Mutational Analysis of a Two-Helix Minibinder at the Metal-Binding Face of ArsD

The target is the arsenite efflux transporter metallochaperone ArsD from Domibacillus, possibly a single domain of it, a protein that hands arsenite to an efflux pump. The site considered here poses a mixed chemical problem. One part is a helical surface with leucine, methionine, histidine and proline side chains, which calls for nonpolar partners of the right size. The other is a cysteine-bearing loop, rich in small residues, where backbone groups are exposed and there is little side-chain bulk to grip. A binder must serve both surfaces at once. The structures and the outcomes discussed below are all computed predictions; nothing has been measured, so whether any design binds is unknown.

Target sequence: MTTIHIFDPAMCCSGTCGPRVDPELARVAASVHMWQEKGAHIKRFNLADHSEAFLENETVHTLMQEKGPGILPIIFLNGEVVKERMYPTDAEFAEWLGAEAGSLQK

The starting design is a minibinder of 66 residues: HLSRRERRRILRILRRGMRITRRALRRLRRRIARSGGRDVLAKIIEEELVIDLRQLEDEYARVAAQ

A model of the two together, with the target as the first chain:
């Protein structure tokens, strides 16, 4: 089972805080929603709303202490960090999740 | 040029964000106090959320003044 965890920065200045919409954040939200609808195991943790998740994850703890909160987002694929500072592309989501979702029918 | 309805919606979103952030700050500050100030990551997160809260408050004031 493929598991993706995304540790997001605080929500301010994103599309949720005002009239400004960051197209990249909207793209990521749409991709995550689409894959979750297909049964993908993707979870997101927000720095403001889920700070305990950041405090409890040893790897996130170390990275944030060493590099500061500007390291966010941090992307885990099956428990291993695969990206920092950047969200997965649509191609990366498909690569990581598409074989599993499609193979349920193969 | 926001409509009155759009402005009210945005203000509600900003208030909710401020409430969430204030609650997180209270929890972090208790954790920092329990550690005697030695929980470095909790302090880093607290400092970041203080900045975020200030930005939410500024945006709220800006939208409310429209």
């Amino acid at each position: 089972m493929t598991t993706i965890h995304i540790f997001d920065p605080a929500m301010c200045c994103s599309g949720t805080c005002g009239p400004r919409v960051d197209p990249e954040l909207a793209r990521v939200a749409a991709s995550v929603h689409m894959w979750q609808e297909k049964g993908a195991h993707i979870k997101r943790f927000n720095l403001a709303d889920h700070s305990e998740a950041f405090l409890e994850n040893e790897t996130v703890h170390t990275l944030m202490q060493e590099k500061g909160p500007g390291i966010l987002p941090i992307i885990f694929l099956n428990g291993e960090v695969v990206k920092e500072r950047m969200y997965p592309t649509d191609a990366e989501f498909a690569e990581w999740l598409g074989a599993e979702a499609g193979s349920l029918q193969k | 040029h926001l409509s009155r309805r759009e402005r009210r919606r945005i203000l509600r979103i900003l208030r909710r964000g401020m409430r969430i952030t204030r609650r997180a700050l209270r929890r972090l500050r208790r954790r920092i106090a329990r550690s005697g100030g030695r929980d470095v990551l909790a302090k880093i997160i607290e400092e970041e959320l203080v900045i975020d809260l200030r930005q939410l408050e500024d945006e709220y004031a800006r939208v409310a003044a429209q």

In the starting model, helix 1 of the binder places Leu14 against target Cys17, Ile20 against target Asp49 and Arg31 against target Leu55, while Arg27 forms a salt bridge with target Glu52. Helix 2 supplies most of the nonpolar surface. Its Val40, Leu41, Ile44 and Ile45 cover the target helices from Leu55 to Pro69, with Ile45 also reaching target Leu47. Glu48 and Leu49 lie over the loop around target Leu47 and Ala48. Further along, Asp52 sits on target Ala10 and Leu56 on target Cys12. This design is the first current lead.

1. Regarding the target, the mutant with T21F, L41S and A42L is predicted to be a far worse binder than the current lead, which is retained. In the lead, binder Leu41 on helix 2 rests on target Leu55, His61 and Met64, whereas Thr21 on helix 1 and Ala42 on helix 2 only graze target Ala48 and Leu55. The mutant yields no reliable placement on the target, so its new contacts cannot be read. Serine is smaller and more polar than leucine and probably covers this nonpolar patch poorly, but the other mutations may share the blame.

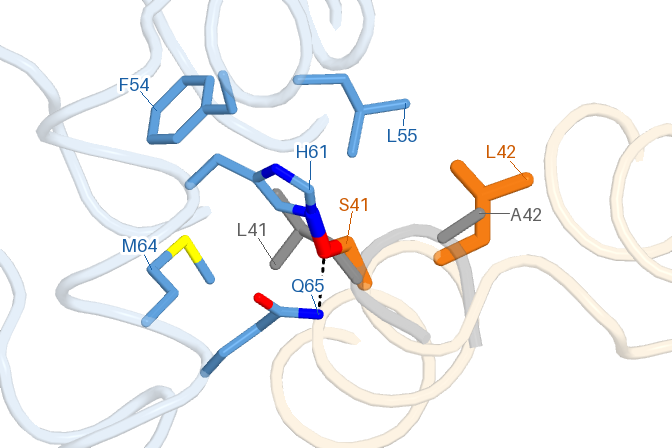
Close-up of L41S and A42L, with the old side chains in gray, the new ones in orange, and target Phe54, Leu55, His61, Met64 and Gln65 in blue. The close-ups each come from a single predicted structure, whose polar contacts are dashed; some don't hold up in repeat predictions, and the text doesn't count them.

2. In the presence of L28F and V40Y, predicted binding to the target appears strongly diminished, and neither mutation is carried forward. Binder Leu28, on helix 1, lies at the margin of target Ser51 and Leu55; Val40, at the start of helix 2, covers target Gln65. Both replacements are larger and aromatic, and the model no longer docks with any certainty. Added bulk may be hard to accommodate here, though the pair does not show which position is the more sensitive.

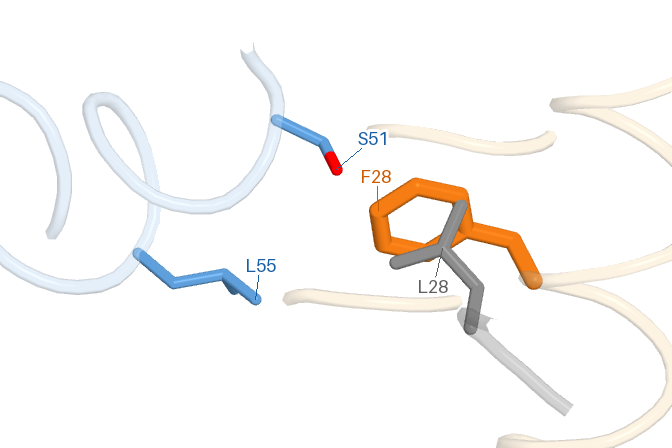
Close-up of L28F beside target Ser51 and Leu55.

3. Summary for R31L, L41Y and I44L: a predicted setback, and a large one, so the current lead stands. Before mutation, binder Arg31 lies on target Leu55, Leu41 covers target Leu55, His61 and Met64, and Ile44 sits on target Gln65 and Pro69. Afterwards no dependable interface is predicted. Leucine and isoleucine are close in size and polarity, so the bulkier, aromatic Tyr41 is a plausible source of trouble, but the combined mutant cannot prove it.

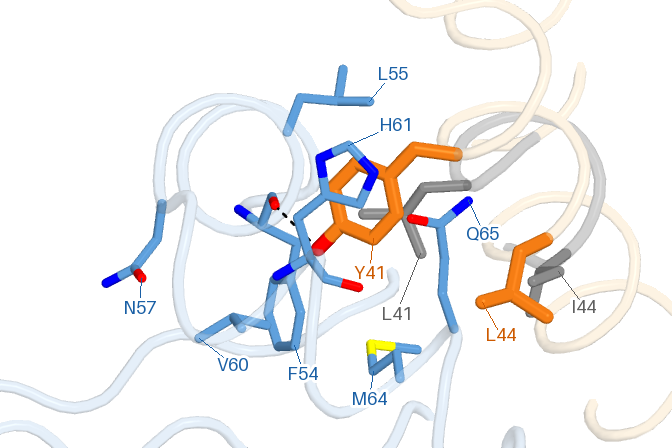
Close-up of L41Y and I44L, with target Phe54, Leu55, Asn57, Val60, His61, Met64 and Gln65 drawn.

4. Regarding the target, the mutant with I44V, I45F and E59F is predicted to be a far worse binder than the current lead, which remains unchanged. Binder Ile44 and Ile45 are neighbors on helix 2, the first resting on target Gln65 and Pro69, the second on target Leu47 and Leu55. Glu59, near the far end of the same helix, has no steady partner on the target. The mutant has no trustworthy docked arrangement. Valine is smaller than isoleucine and phenylalanine larger, so the fit to this nonpolar surface is probably disturbed, with the share of E59F unresolved.

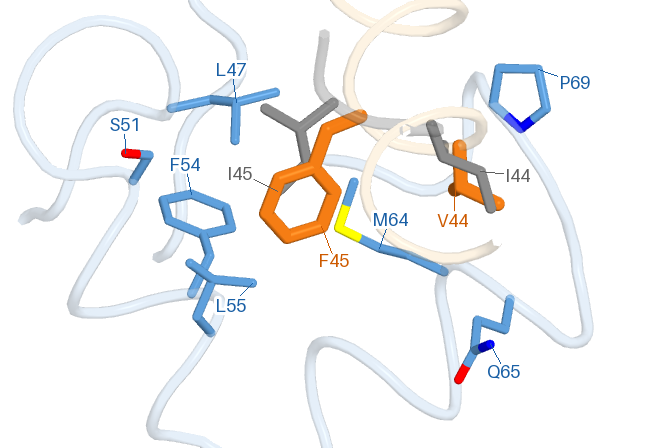
Close-up of I45F and I44V, with target Leu47, Ser51, Phe54, Leu55, Met64, Gln65 and Pro69 drawn.

5. In the presence of I13V, predicted binding to the target appears essentially unaffected, and the current lead is kept without the mutation. Binder Ile13, on helix 1, only skims target Thr16; Val13 does the same and also brushes target Cys17. Elsewhere, binder Asp52 and Gln55 come to rest on target Met11, while Leu56 gives up target Cys12. The two side chains are both nonpolar and differ little in size, which probably explains why this peripheral position tolerates the exchange.

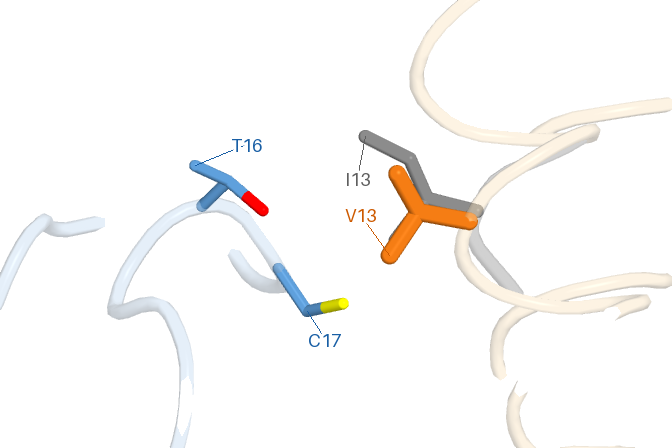
Close-up of I13V near target Thr16 and Cys17.

6. Summary for L49Y: a predicted setback, again a large one, and the lead does not change. Binder Leu49, on helix 2, lies against target Leu47 and Ala48. With tyrosine there, the model loses its reliable placement altogether. Because this is a single mutation, the loss belongs to position 49 itself. Tyrosine is larger and carries a polar hydroxyl, so it probably does not fit where a compact nonpolar side chain meets leucine and alanine.

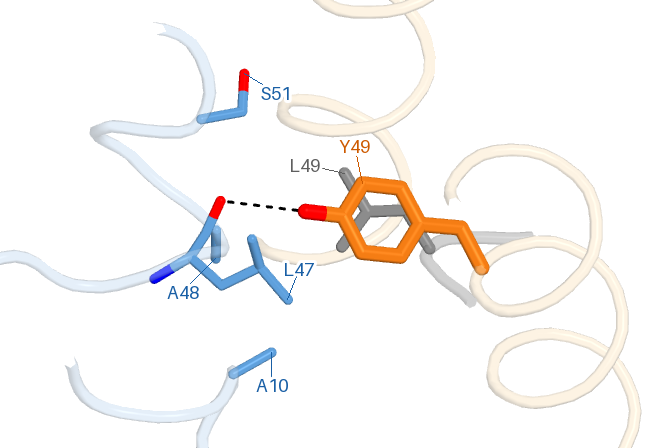
Close-up of L49Y, with target Ala10, Leu47, Ala48 and Ser51 drawn.

7. Regarding the target, the mutant with I45V, E48Y and Q55E is predicted to be a far worse binder than the current lead, and none of its mutations is retained. In the lead, binder Ile45 covers target Leu47 and Leu55, Glu48 lies over target Leu47 and Pro69, and Gln55 only grazes target Cys12. All three are on helix 2, and the mutant gives no settled interface. Valine offers less nonpolar surface than isoleucine, which may weaken the cover over the target leucines, but the separate contributions stay unknown.

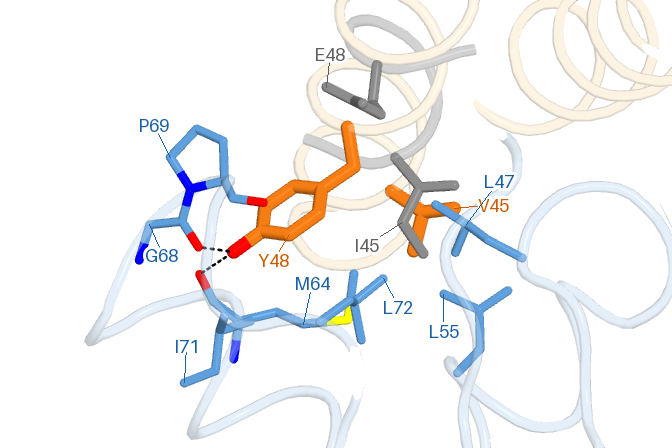
Close-up of E48Y and I45V, with target Leu47, Leu55, Met64, Gly68, Pro69, Ile71 and Leu72 drawn.

8. In the presence of A42I and Q55Y, predicted binding to the target appears strongly diminished, and the lead is unaltered. Here the docked model survives. Binder Ile42 now lies firmly on target Leu55, which Ala42 merely grazed, and Tyr55 moves from the edge of target Cys12 onto target Met11. Binder Ala24 also settles on target Ala48, Asp39 hydrogen-bonds to target His61, and Leu41 reaches target Gln65. In exchange, Val40 leaves target Gln65 and Leu56 leaves target Cys12. These contacts do not explain so large a drop.

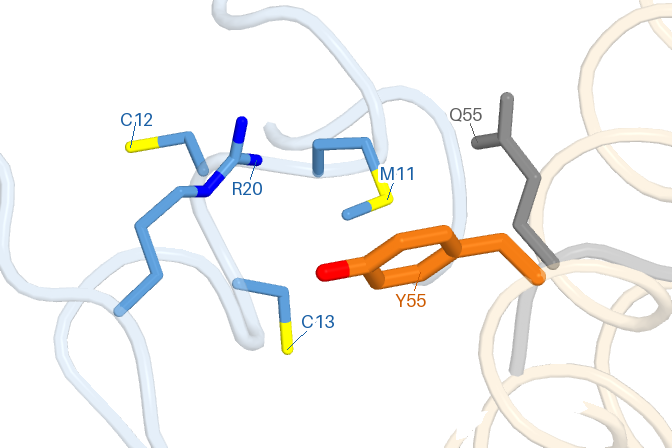
Close-up of Q55Y, with target Met11, Cys12, Cys13 and Arg20 drawn.

9. Summary for I45M: a large predicted setback, which leaves the current lead in place. The result is instructive because the mutation stands alone. Binder Met45 keeps the contacts of Ile45 with target Leu47 and Leu55 and extends to target Ser51 and Phe54, and binder Ala24 gains target Ala48. The visible loss is at a distance, where binder Leu14 leaves target Cys17. The contacts give no adequate reason for the result; they show only that a broader reach at position 45 does not ensure a better prediction.

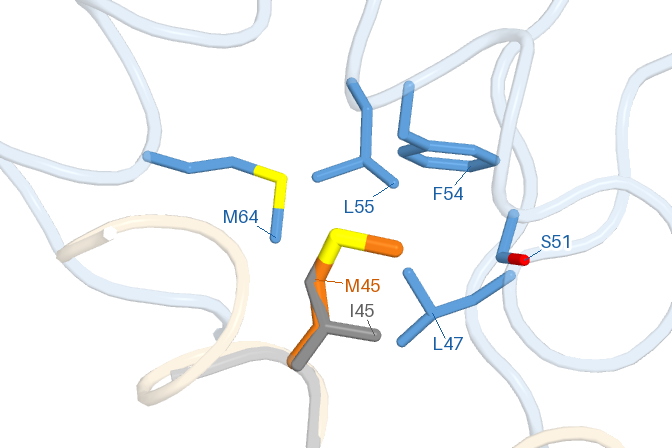
Close-up of I45M, with target Leu47, Ser51, Phe54, Leu55 and Met64 drawn.

10. Regarding the target, the mutant with G17M, I20R and I44S is predicted to be a far worse binder than the current lead, which is retained. The whole pose shifts. On helix 1, Met17 finds target Met11 and Gly18, where Gly17 had no steady partner, and Arg20 forms a salt bridge with target Asp49, hydrogen-bonds to the backbone of target Ala10 and touches target Cys13. Binder Ile13 and Leu14 move onto target Pro19, and Ala24 onto target Ala48. Against this, Ser44 loses target Gln65 and Pro69, Val40 also leaves target Gln65, Leu14 leaves target Cys17, and the salt bridge from Arg27 to target Glu52 breaks. Small, polar serine probably cannot replace the nonpolar cover of Ile44, although the mutations act together.

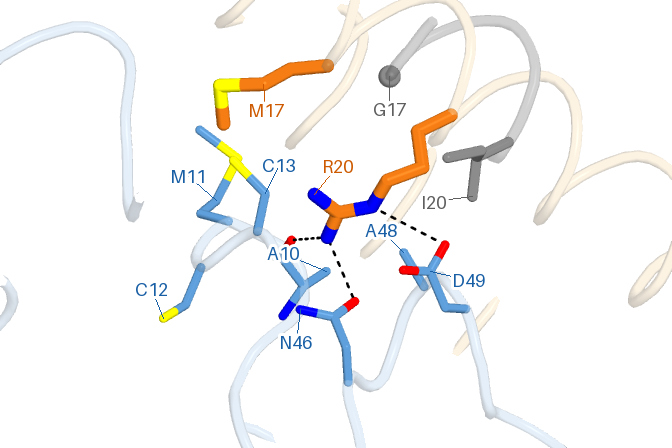
Close-up of I20R and G17M, with target Ala10, Met11, Cys12, Cys13, Asn46, Ala48 and Asp49 drawn.

11. In the presence of D52S, predicted binding to the target appears plainly enhanced, and this mutant becomes the current lead. Binder Asp52, on helix 2, rests on target Ala10; Ser52 only brushes target Ala10 and Met11. Binder Leu14 also loses target Cys17, and Leu56 loses target Cys12. The gain therefore does not come from more extensive contact. One possible reason is that serine removes a negative charge from beside nonpolar target residues.

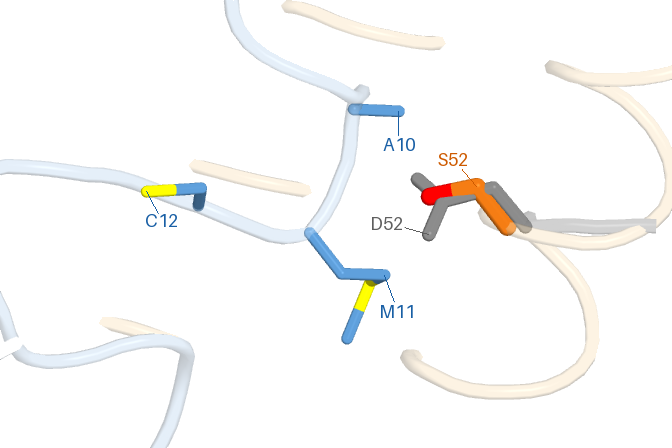
Close-up of D52S, with target Ala10, Met11 and Cys12 drawn.

12. Summary for A24R and R31K: a predicted setback, large in size, so the D52S mutant remains the current lead. Both positions are on helix 1. Binder Ala24 skirts target Ala48, and Arg31 lies on target Leu55. The mutant has no reliable docked model. Since R31K preserves the positive charge, the much larger and charged Arg24, placed near a small alanine, is perhaps the more disruptive change, but this is not isolated.

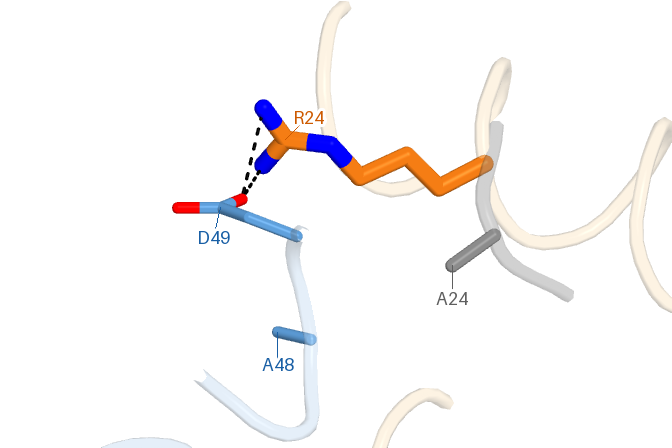
Close-up of A24R near target Ala48 and Asp49.

13. Regarding the target, the V40R mutant is predicted to be about as good a binder as the current lead, which is kept as it is. Binder Val40 rests on target Gln65 at the start of helix 2, and Arg40 only grazes the same residue. Glutamine is polar, so it probably has little preference for a nonpolar partner, and the loosened contact costs nothing noticeable in the prediction.

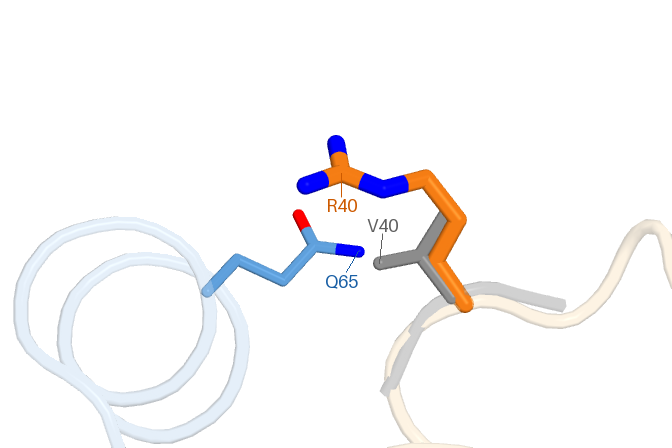
Close-up of V40R beside target Gln65.

14. In the presence of V40R, Q55G and D58R, predicted binding to the target appears plainly enhanced, and all three mutations enter the current lead. Binder Arg40 again only skims target Gln65. Gly55 exchanges a light touch on target Met11 for one on target Cys12 and Cys17, and Arg58, replacing an aspartate with no steady partner, comes near target Gly15. Around them, binder Ile51 reaches target Cys13, Ser52 hydrogen-bonds to the backbone of target Met11, and Leu56 covers target Cys12. As V40R alone is neutral, the gain probably depends on Q55G, D58R or the combination.

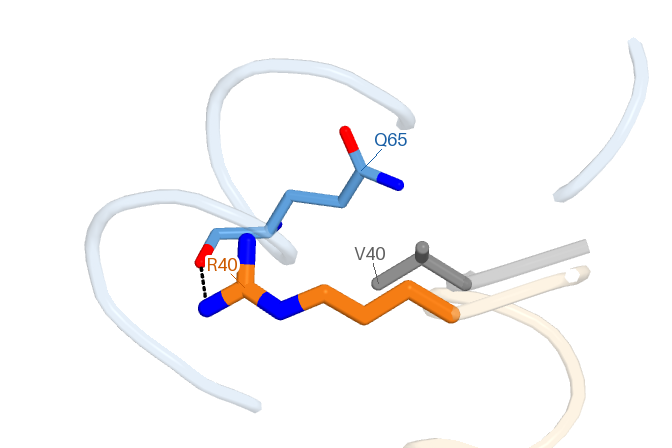
Close-up of V40R beside target Gln65, in the mutant that also carries Q55G and D58R.

15. Summary for I20Y, L56V and E59V: a predicted setback of large size, and the current lead holds. On helix 1, Tyr20 keeps target Asp49 but loses target Ala48. On helix 2, Val56 still covers target Met11 and Cys12, and Val59 still lies on target Cys17, as Glu59 does in the lead. Binder Ile51 withdraws from target Cys13. The larger, more polar tyrosine may suit target Ala48 less well than isoleucine, but the modest changes in contact do not account for the scale of the loss.

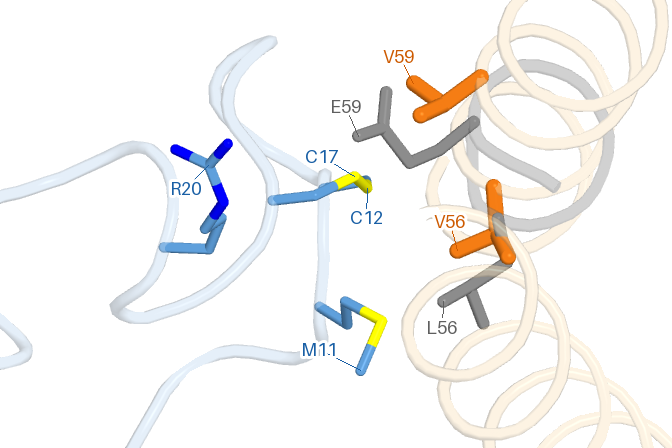
Close-up of L56V and E59V, with target Met11, Cys12, Cys17 and Arg20 drawn.

16. Regarding the target, the mutant with I20W, L41H and L56V is predicted to be a far worse binder than the current lead, which is unchanged. The lead has binder Ile20 on target Ala48 and Asp49, Leu41 on target Leu55, His61 and Met64, and Leu56 on target Met11 and Cys12. No dependable arrangement remains in the mutant. Histidine is more polar than leucine and probably a poorer partner for target Leu55 and Met64, yet bulky Trp20 could equally be responsible.

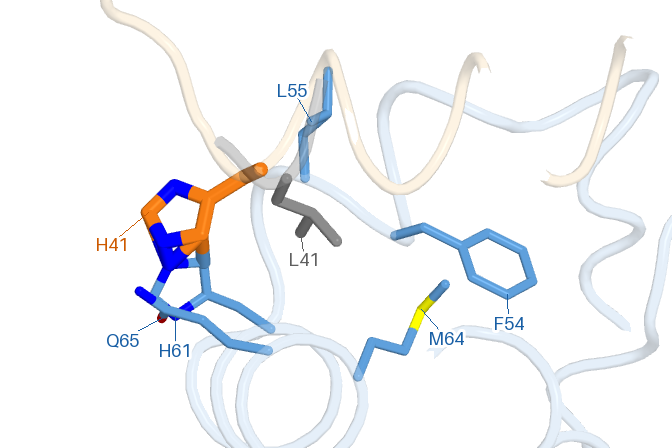
Close-up of L41H, with target Phe54, Leu55, His61, Met64 and Gln65 drawn.

17. In the presence of L14M, A24I and E59A, predicted binding to the target appears strongly diminished, and the mutations are dropped. In the lead, binder Leu14 grazes target Met11, Ala24 grazes target Ala48, and Glu59 lies on target Cys17. The mutant has no reliable placement to compare. Isoleucine is larger than alanine and may crowd the approach to target Ala48, while Ala59 offers less surface to target Cys17; the data do not separate these effects.

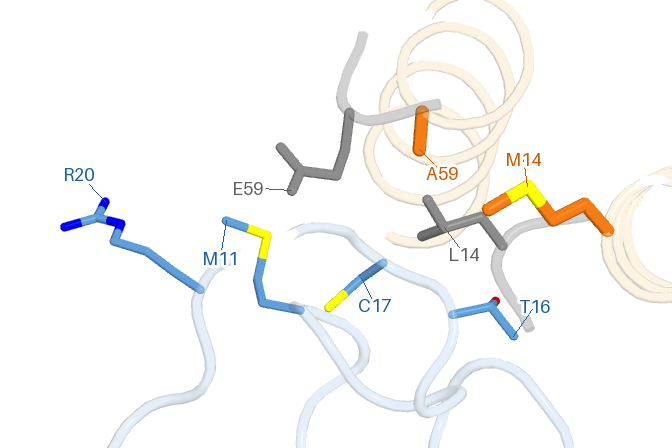
Close-up of E59A and L14M, with target Met11, Thr16, Cys17 and Arg20 drawn.

18. Summary for E46V and E59S: a plain predicted improvement, and both mutations are taken into the current lead. Position 46, on helix 2, has no steady target contact before or after. Binder Ser59 stays on target Cys17, as Glu59 did, and adds a hydrogen bond to its backbone. Binder Arg62 also hydrogen-bonds to the backbone of target Cys17, and Leu28 settles on target Ser51. A small, uncharged side chain able to hydrogen-bond probably suits this loop, though the part played by E46V is not isolated.

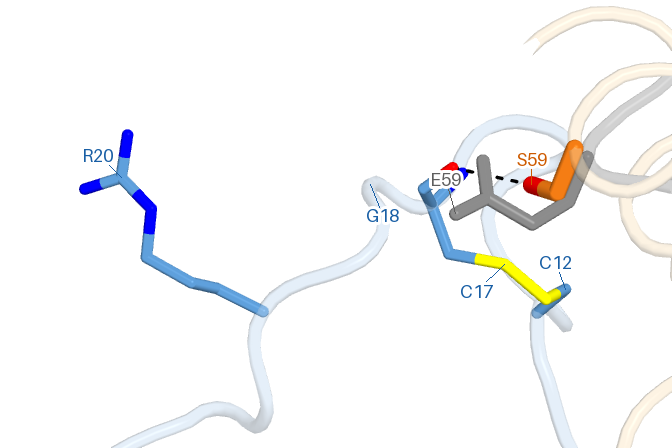
Close-up of E59S, with target Cys12, Cys17, Gly18 and Arg20 drawn.

This last mutant is the best design overall. It differs from the start by V40R, E46V, D52S, Q55G, D58R and E59S, and is predicted to be a far better binder than the starting design: HLSRRERRRILRILRRGMRITRRALRRLRRRIARSGGRDRLAKIIVEELVISLRGLERSYARVAAQ

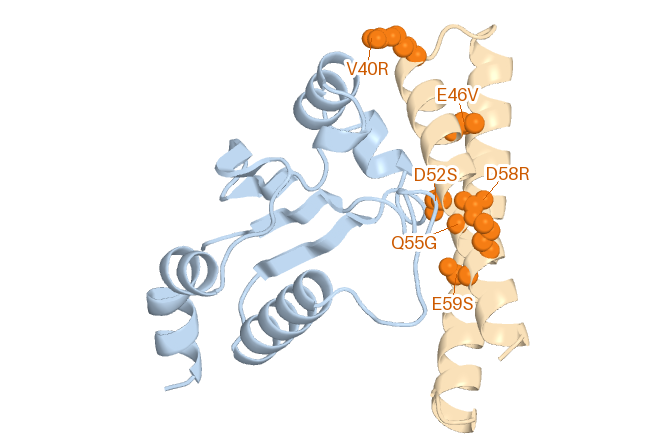
The whole final complex, with the target in pale blue, the binder in pale orange, and the side chains that differ from the start as orange spheres.

The predictions favor a binder that treats the two surfaces differently. Over the target helices, the interface is carried by Leu41, Ile44 and Ile45 of the binder, with Leu49 continuing it over target Leu47 and Ala48. These positions favor the aliphatic side chains already present. The evidence is firmest at 45 and 49, where I45M and L49Y fail as single mutations. At 41, serine, tyrosine and histidine, and at 44, leucine, valine and serine, appear only in failing combinations, so the case there is strong but not isolated. On helix 1, keeping Ile20 and the small Ala24 is the prudent choice, since every substitution tried at either position belongs to a losing group.

Facing the cysteine loop, the predictions favor small or hydrogen-bonding side chains. Ser52 is supported by a single mutation, and Ser59 by a combined one, while phenylalanine, valine and alanine at 59 occur only in losing groups. In the final model, Ser52, Arg58, Ser59 and Arg62 hydrogen-bond to the backbone of target Met11, Gly15 and Cys17, while Leu56 and Ile51 supply nonpolar cover to the cysteines. Gly55 and Arg58 come from a winning combination and share its credit. Positions 13 and 40 are more permissive, as I13V and V40R alone change little.

What to avoid, on this evidence, is added bulk or polarity in the nonpolar core of the interface, and the assumption that more contact means better predicted binding. I45M extends its reach and fares far worse; D52S loosens its grip and fares better.